The target is an anti-sigma factor antagonist from cyanobacteria (Cyanophyceae), possibly a single domain of the full protein.

Target sequence: MSVVVSTFQPMVIQPPETLDVSTAPVFQADLMAAIAASSADIWVDMAEVTSLDSAGLMALVTGLTRAQSLNREFYLCNVSSSARIVFELTQLDRIFAFKEESLPAKPLAA

The site is mostly helical. It offers the hydrophobic side chains of Met58, Val61, Leu92 and Ile95, along with polar residues such as Ser54, Thr65, Gln68, Thr90, Arg94 and, in a loop, Gln91. The binder is a nanobody, numbered sequentially along its chain, and its binding loops are called CDRs.

Starting binder: QVQLQESGGGLVQAGGSLRLSCAASGNLSSLPVMGWYRQAPGKEREFVAAIISDRYTYYADSVKGRFTISRDNAKNTVYLQMNSLKPEDTAVYYCASLGRQYWGQGTQVTVSS

Folding the sequences together gives this model.
């Protein structure tokens, strides 16, 4: 038996090391399915992403747009400084919310 | 606050072309992702094309090679050039700012066989 607690356990998805034309379609499909399967806010853990092209960027924008249509927050976390530059050069830093710390793994003790 | 207004729709024969325009009331350069969606009667709105900044374009599989999205920030306008139109392209076409949730009111495109 599993317990889904949307306020304590965000949906976390981790793109592959290369998020580009070769991998983005599968990642986008997985992201969209995960969004549909849960009511939780979305956290995309970018820790392993070392390569990112326009197809990868569009997969992330697609997920952001879907989350917003469902009134859910969409966060990018563990974004490397080199990847951050890509978001800044494309001005996508204006639409994504970035988090520096690791994912919220557990509720804080009261 | 940005308002988006589409124009350029109409009736066209299959195989024909149309160019849609989307005029923005604010500074278009502050909207990094612009796109086009369409909605046929009785169907959900579907993605057609997007442009990130003025550099990267992305298209739905059903329109690749036939449609071209572009933007002219100096004219505060986004365009959708639609070539080789098919009856299944018949829909209301909406301009949108992705990630900022601004939507136009739509322009009707009807493609007759």
């Amino acid at each position: 038996m599993s317990v889904v607690v949307s306020t304590f356990q965000p949906m976390v998805i981790q793109p592959p090391e290369t998020l580009d034309v070769s991998t983005a379609p599968v990642f986008q499909a997985d992201l969209m399915a995960a969004i549909a399967a849960s009511s939780a806010d979305i956290w995309v853990d970018m820790a392993e992403v070392t390569s990112l092209d326009s197809a990868g960027l569009m997969a992330l924008v697609t997920g952001l747009t879907r989350a917003q249509s469902l009134n859910r927050e969409f966060y990018l976390c563990n974004v490397s400084s080199s990847a951050r530059i890509v978001f800044e050069l494309t001005q996508l830093d204006r639409i994504f919310a970035f988090k520096e710390e690791s994912l919220p793994a557990k509720p804080l003790a009261a | 606050q940005v308002q988006l207004q589409e124009s350029g729709g109409g009736l066209v024969q299959a195989g024909g072309s149309l160019r849609l325009s989307c005029a923005a009331s604010g500074n278009l350069s502050s909207l990094p992702v612009m796109g086009w969606y369409r909605q046929a009667p009785g169907k959900e709105r579907e993605f057609v094309a997007a442009i990130i900044s003025d550099r990267y374009t992305y298209y739905a599989d059903s329109v690749k090679g036939r449609f071209t999205i572009s933007r002219d920030n100096a004219k505060n306008t986004v365009y959708l050039q639609m070539n080789s139109l098919k009856p299944e392209d018949t829909a209301v076409y909406y301009c949108a700012s992705l990630g900022r949730q601004y939507w136009g009111q739509g322009t009707q495109v009807t493609v007759s066989s």

All structures and binding effects here come from computation, not experiment. Each design is compared with the parent, the best design up to that point.

Is predicted binding lower or higher after mutating the binder's Val33 to Ile and Arg100 to Ser? Lower. In the parent, Val33 in CDR1 rests against the target's Val61, while Arg100 in CDR3 hydrogen-bonds to the Arg94 backbone and lies along Ile95. Serine is probably too short to do both, but the design has no reliable pose, and either mutation could be responsible.

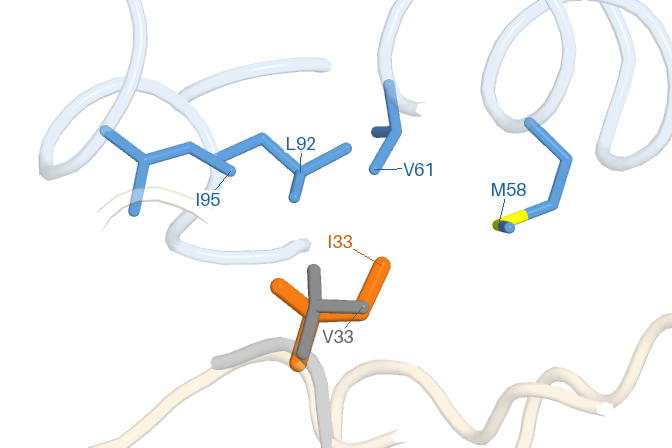
Val33 to Ile near the target's Met58, Val61, Leu92 and Ile95, with the old side chain gray, the new one orange and target residues blue. In every panel, a dashed line is a polar contact in that particular model; only those that persist from model to model count as bonds in the text.

How do Val33 to Met and Tyr58 to Asn rate as modifications? Harmful, most likely. The binder's Tyr58, in CDR2, touches the target's Met58. Asparagine removes that ring while methionine lengthens the side chain facing Val61. With the binder's placement uncertain, the new contacts cannot be read.

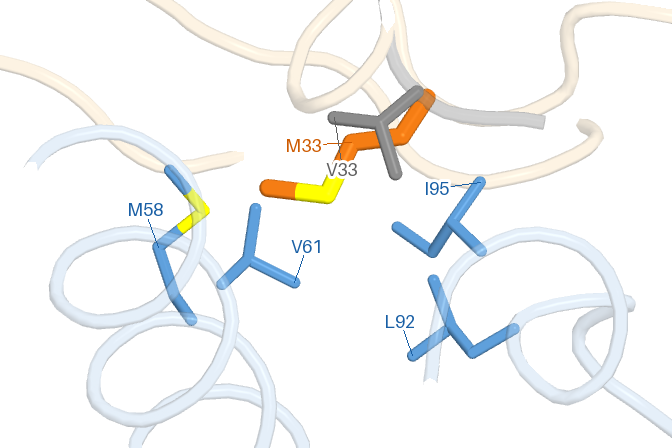
Val33 to Met beside the target's Met58, Val61, Leu92 and Ile95.

What is the effect of Val33 to Thr with Ile52 to Leu? Unfavourable: predicted binding suffers. The parent's Ile52, in CDR2, nestles among the target's Met58, Thr90 and Leu92. Leucine branches differently, and threonine brings a hydroxyl to the hydrophobic Val61 contact. Either might spoil the fit, though no dependable pose shows how.

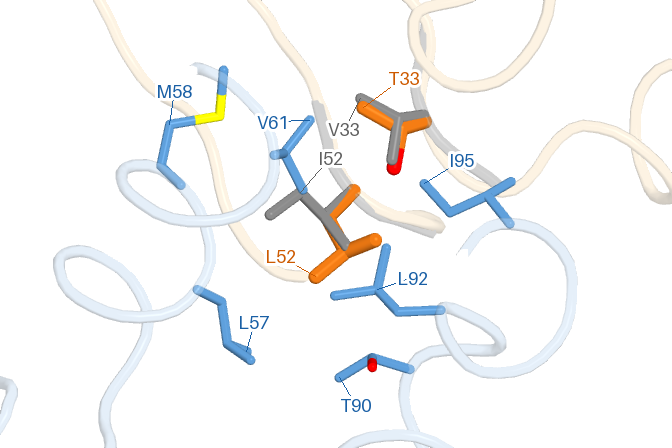
Ile52 to Leu and Val33 to Thr among the target's Met58, Val61, Thr90 and Leu92.

Does modelled binding fall or rise with Tyr56 to Phe and Leu98 to Pro? It falls. Tyr56 in CDR2 lies against the target's Ser54 and Thr90, and Leu98 in CDR3 meets Val61. One mutation removes a hydroxyl near polar residues, and the other constrains the loop backbone. The pose is too uncertain to separate their effects.

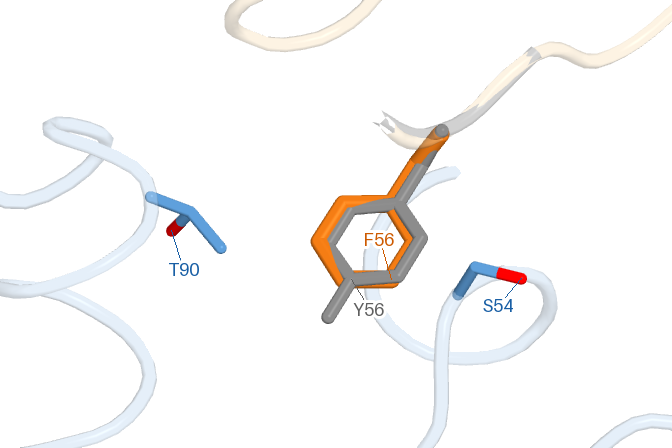
Tyr56 to Phe next to the target's Ser54 and Thr90.

How does Ser29 to Pro, in CDR1, rate? Most likely beneficial, and by a large margin. Ser29 only grazes the target's Gln91 and Arg94, and proline makes no lasting contact, but the neighbouring binder residue Ser30 gains a hydrogen bond to Gln91. Proline may hold the loop in a shape that presents Ser30. This design becomes the parent.

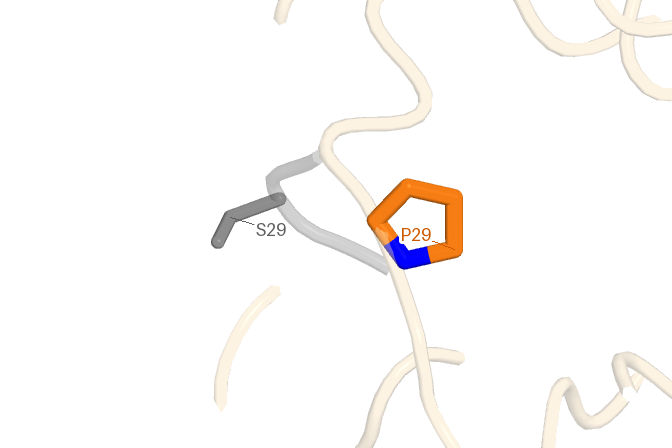
Ser29 to Pro, with no target residue near enough to be drawn.

What does Val33 to Gly do to binding? In the prediction, it suffers badly. Glycine removes the side chain that meets the target's Val61, and no convincing pose remains. As a lone mutation, it suggests that this position needs hydrophobic bulk, or the backbone restraint valine provides.

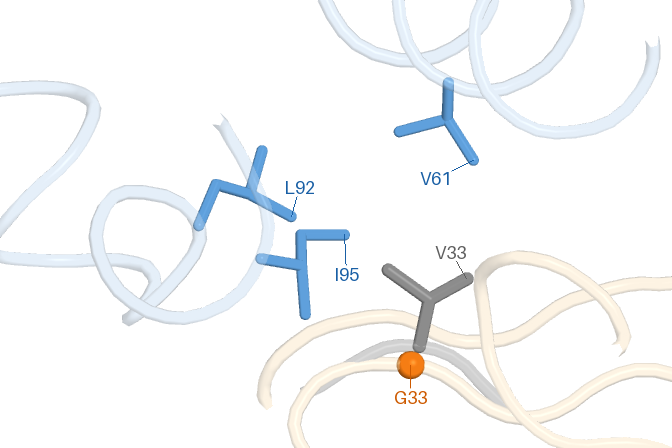
Val33 to Gly facing the target's Val61, Leu92 and Ile95.

Is binding expected to be lower or higher after Tyr58 to Leu and Gln101 to Asn? Much lower. Leucine still touches the target's Met58, but the shorter Asn101 in CDR3 only brushes Gln68, which glutamine lies against. The binder shifts, gaining contacts with Ile95 and Gln68 elsewhere while CDR1 loses its hold on Gln91 and Leu92. That exchange appears costly.

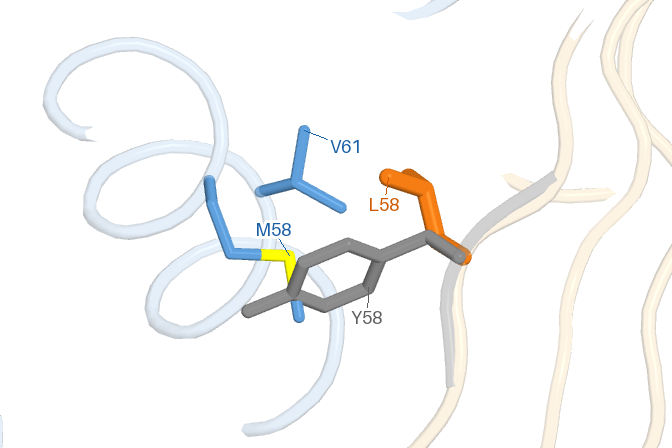
Tyr58 to Leu near the target's Met58 and Val61.

How do Ser53 to Leu and Tyr58 to Leu rate together? Very harmful, most likely. Ser53 in CDR2 hydrogen-bonds to the backbone of the target's Thr90, which a leucine side chain cannot do. The ring against Met58 also goes, and with no trustworthy pose the loss cannot be assigned to either.

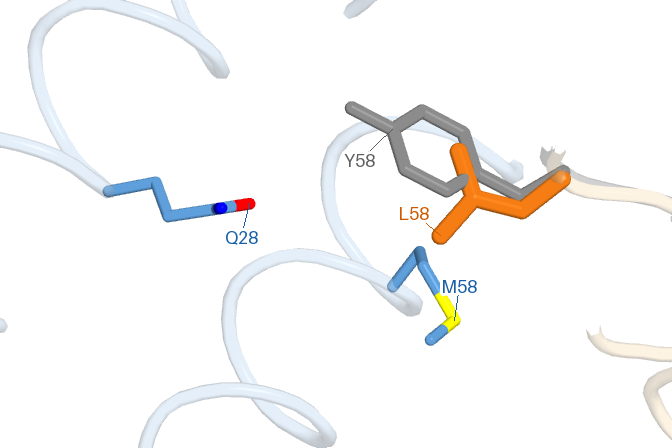
Tyr58 to Leu with the target's Gln28 and Met58.

What is the effect of Ile52 to Tyr? Strongly unfavourable for predicted binding. Isoleucine fits among the target's Met58, Thr90 and Leu92, whereas the tyrosine design finds no settled pose. A large, rigid ring with a polar tip plausibly cannot fit this mostly hydrophobic space.

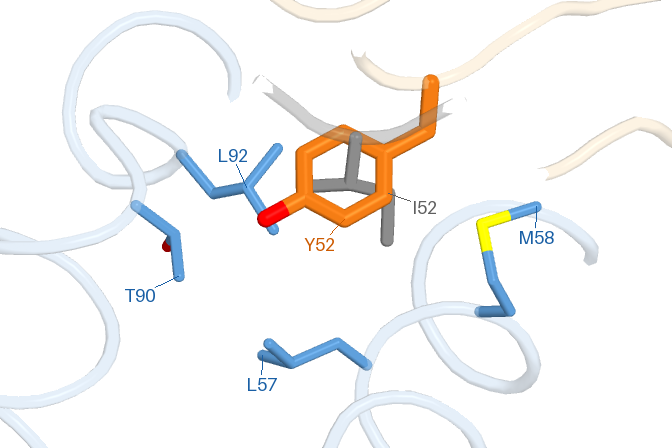
Ile52 to Tyr among the target's Leu57, Met58, Thr90 and Leu92.

Does computed binding go down or up with Ser53 to Leu and Leu98 to Met? Far down. The side chain that bonds to the target's Thr90 is again removed, and the one on Val61 becomes longer. The pose is unreliable. Both designs with Leu53 fare badly, which casts suspicion on it without isolating it.

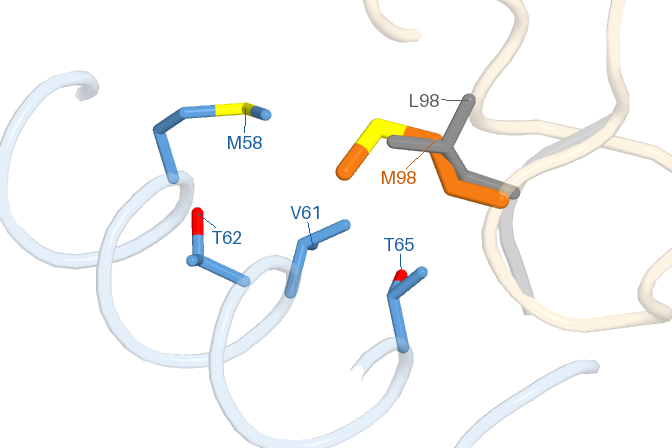
Leu98 to Met near the target's Met58, Val61, Thr62 and Thr65.

How does Tyr58 to Leu rate alongside Leu98 to Met? Most likely very harmful. Leu58 keeps contact with the target's Met58, but the binder moves, and its residue 98 trades Val61 for Thr65. The binder's Phe47 and Ala50 both come away from Met58, so poorer enclosure of that methionine may explain the drop.

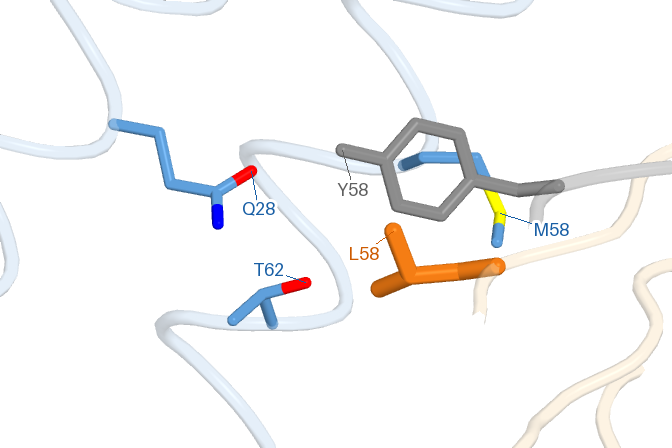
Tyr58 to Leu beside the target's Gln28, Met58 and Thr62.

What do Leu98 to Met and Gln101 to Asn do together? They are favourable: predicted binding improves. Where leucine touches only the target's Val61, flexible methionine spans Met58, Val61 and Thr65, and Asn101 keeps the contact with Gln68. The wider reach may help, though neither mutation is tested alone. Each fares badly when paired with Leu58, which points to that leucine as the problem in those designs. Both mutations pass into the new parent.

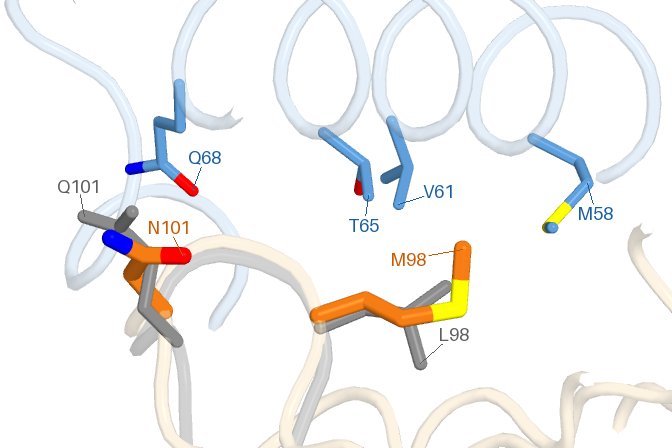
Leu98 to Met and Gln101 to Asn along the target's Met58, Val61, Thr65 and Gln68.

Is predicted binding lower or higher after Arg55 to Gly and Tyr58 to Asp, both in CDR2? Higher. Neither residue at binder position 55 touches the target consistently. In this parent Tyr58 hydrogen-bonds to the target's Ser54 and Ala55, whereas aspartate keeps only the Met58 contact. Elsewhere the binder's Phe47 leaves Met58, but Val33 gains Met58 and Leu92, and Ile52 gains Thr90. The loop may settle more closely, though the contacts do not explain why aspartate is tolerated where leucine seems not to be. Both mutations are carried forward.

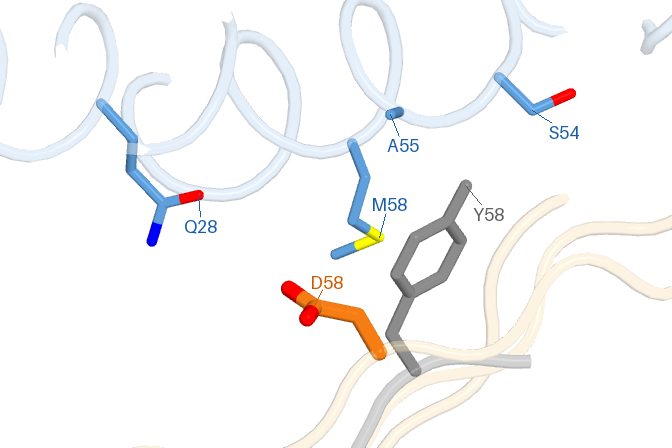
Tyr58 to Asp near the target's Gln28, Ser54, Ala55 and Met58.

How does Pro32 to Leu, in CDR1, rate? Harmful, most likely. Proline sits against the target's Gln91, Leu92 and Ile95, and leucine keeps only the first two. Although the binder's Gly99 gains a backbone hydrogen bond to Thr65, its Ile52, Ser53 and Asp54 all lose Thr90. The compact proline ring seems to let both loops seat together.

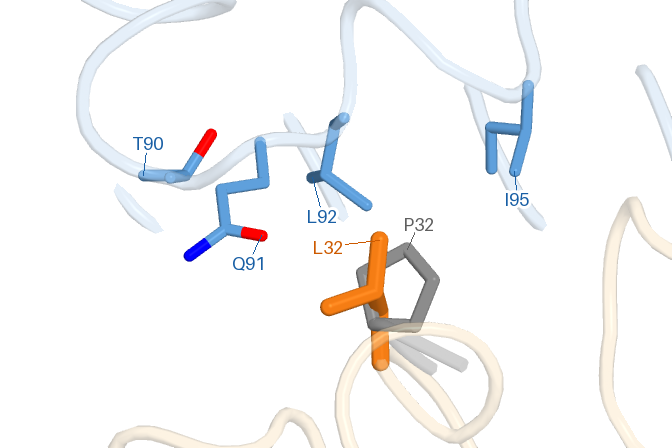
Pro32 to Leu against the target's Thr90, Gln91, Leu92 and Ile95.

What is the effect of Ser30 to Asp with Asp54 to Glu? Unfavourable: modelled binding suffers. Asp30 exchanges serine's hydrogen bond to the target's Gln91 for a salt bridge with Arg94. In CDR2, the longer Glu54 loses aspartate's hydrogen bond to the target's Ser54 and its contact with Thr90. The new charge pair apparently does not repay those losses.

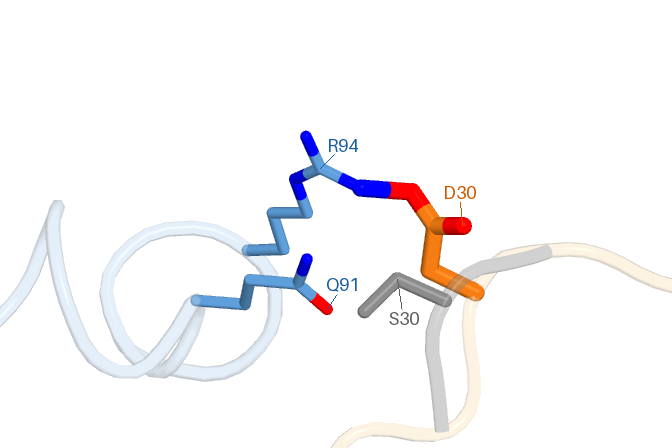
Ser30 to Asp beside the target's Gln91 and Arg94.

Does expected binding fall or rise with Gly99 to Ser and Arg100 to Met, in CDR3? It falls steeply. Ser99 keeps the backbone hydrogen bond to the target's Gln68, adds a bond to Thr65, and touches Leu64 and Ile95. Met100 stays on Ile95 but loses arginine's bond to the Arg94 backbone, and the binder's Val33 and Met98 both leave the target's Met58. These losses seem to outweigh the added contacts.

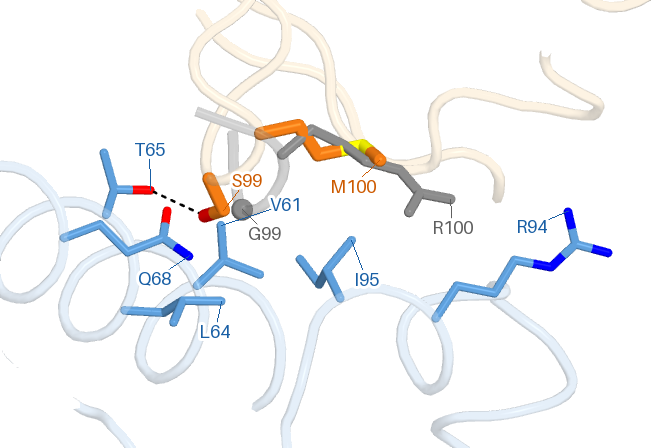
Gly99 to Ser and Arg100 to Met near the target's Leu64, Thr65, Gln68, Arg94 and Ile95.

The best design overall combines Ser29 to Pro, Arg55 to Gly, Tyr58 to Asp, Leu98 to Met and Gln101 to Asn. It is predicted to bind far better than the starting nanobody, with a confidently modelled interface.

Final binder: QVQLQESGGGLVQAGGSLRLSCAASGNLPSLPVMGWYRQAPGKEREFVAAIISDGYTDYADSVKGRFTISRDNAKNTVYLQMNSLKPEDTAVYYCASMGRNYWGQGTQVTVSS

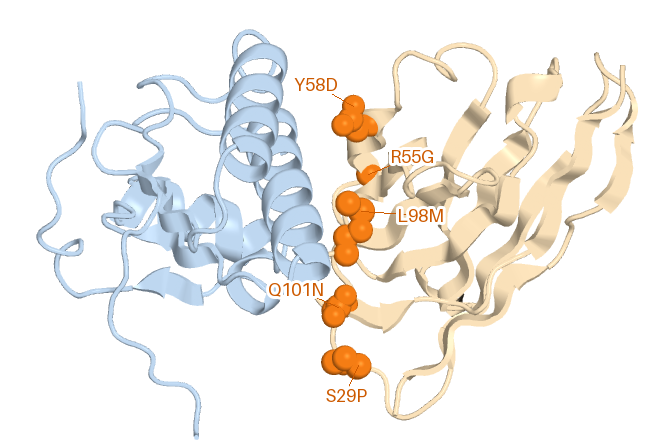
The whole final complex, with the target pale blue, the binder pale orange and side chains that differ from the start as orange spheres.

For this target, the predictions favor a close hydrophobic fit over Met58, Val61, Leu92 and Ile95. The binder supplies it with compact Pro32, Val33 and Ile52 and a flexible Met98, while Ala50, Tyr56 and Asp58 also surround the target's Met58. Proline at binder position 29 appears to help by shaping CDR1.

Around that patch, they favor polar groups of the right reach: the binder's Ser30 to Gln91, Ser53 to the Thr90 backbone, Asp54 to Ser54, Arg100 to the Arg94 backbone, and the Gly99 backbone to Gln68. The framework adds Tyr37 against Thr65 and a salt bridge from Glu44 to Arg66, though neither is tested by mutation.

The clearest things to avoid in the binder are glycine at 33, tyrosine at 52 and leucine at 32. Paired mutations also argue against leucine at 53 or 58 and against replacing Arg100. In these models, a new contact seems to be worth little if it loosens the hold on the target's Met58 or Thr90.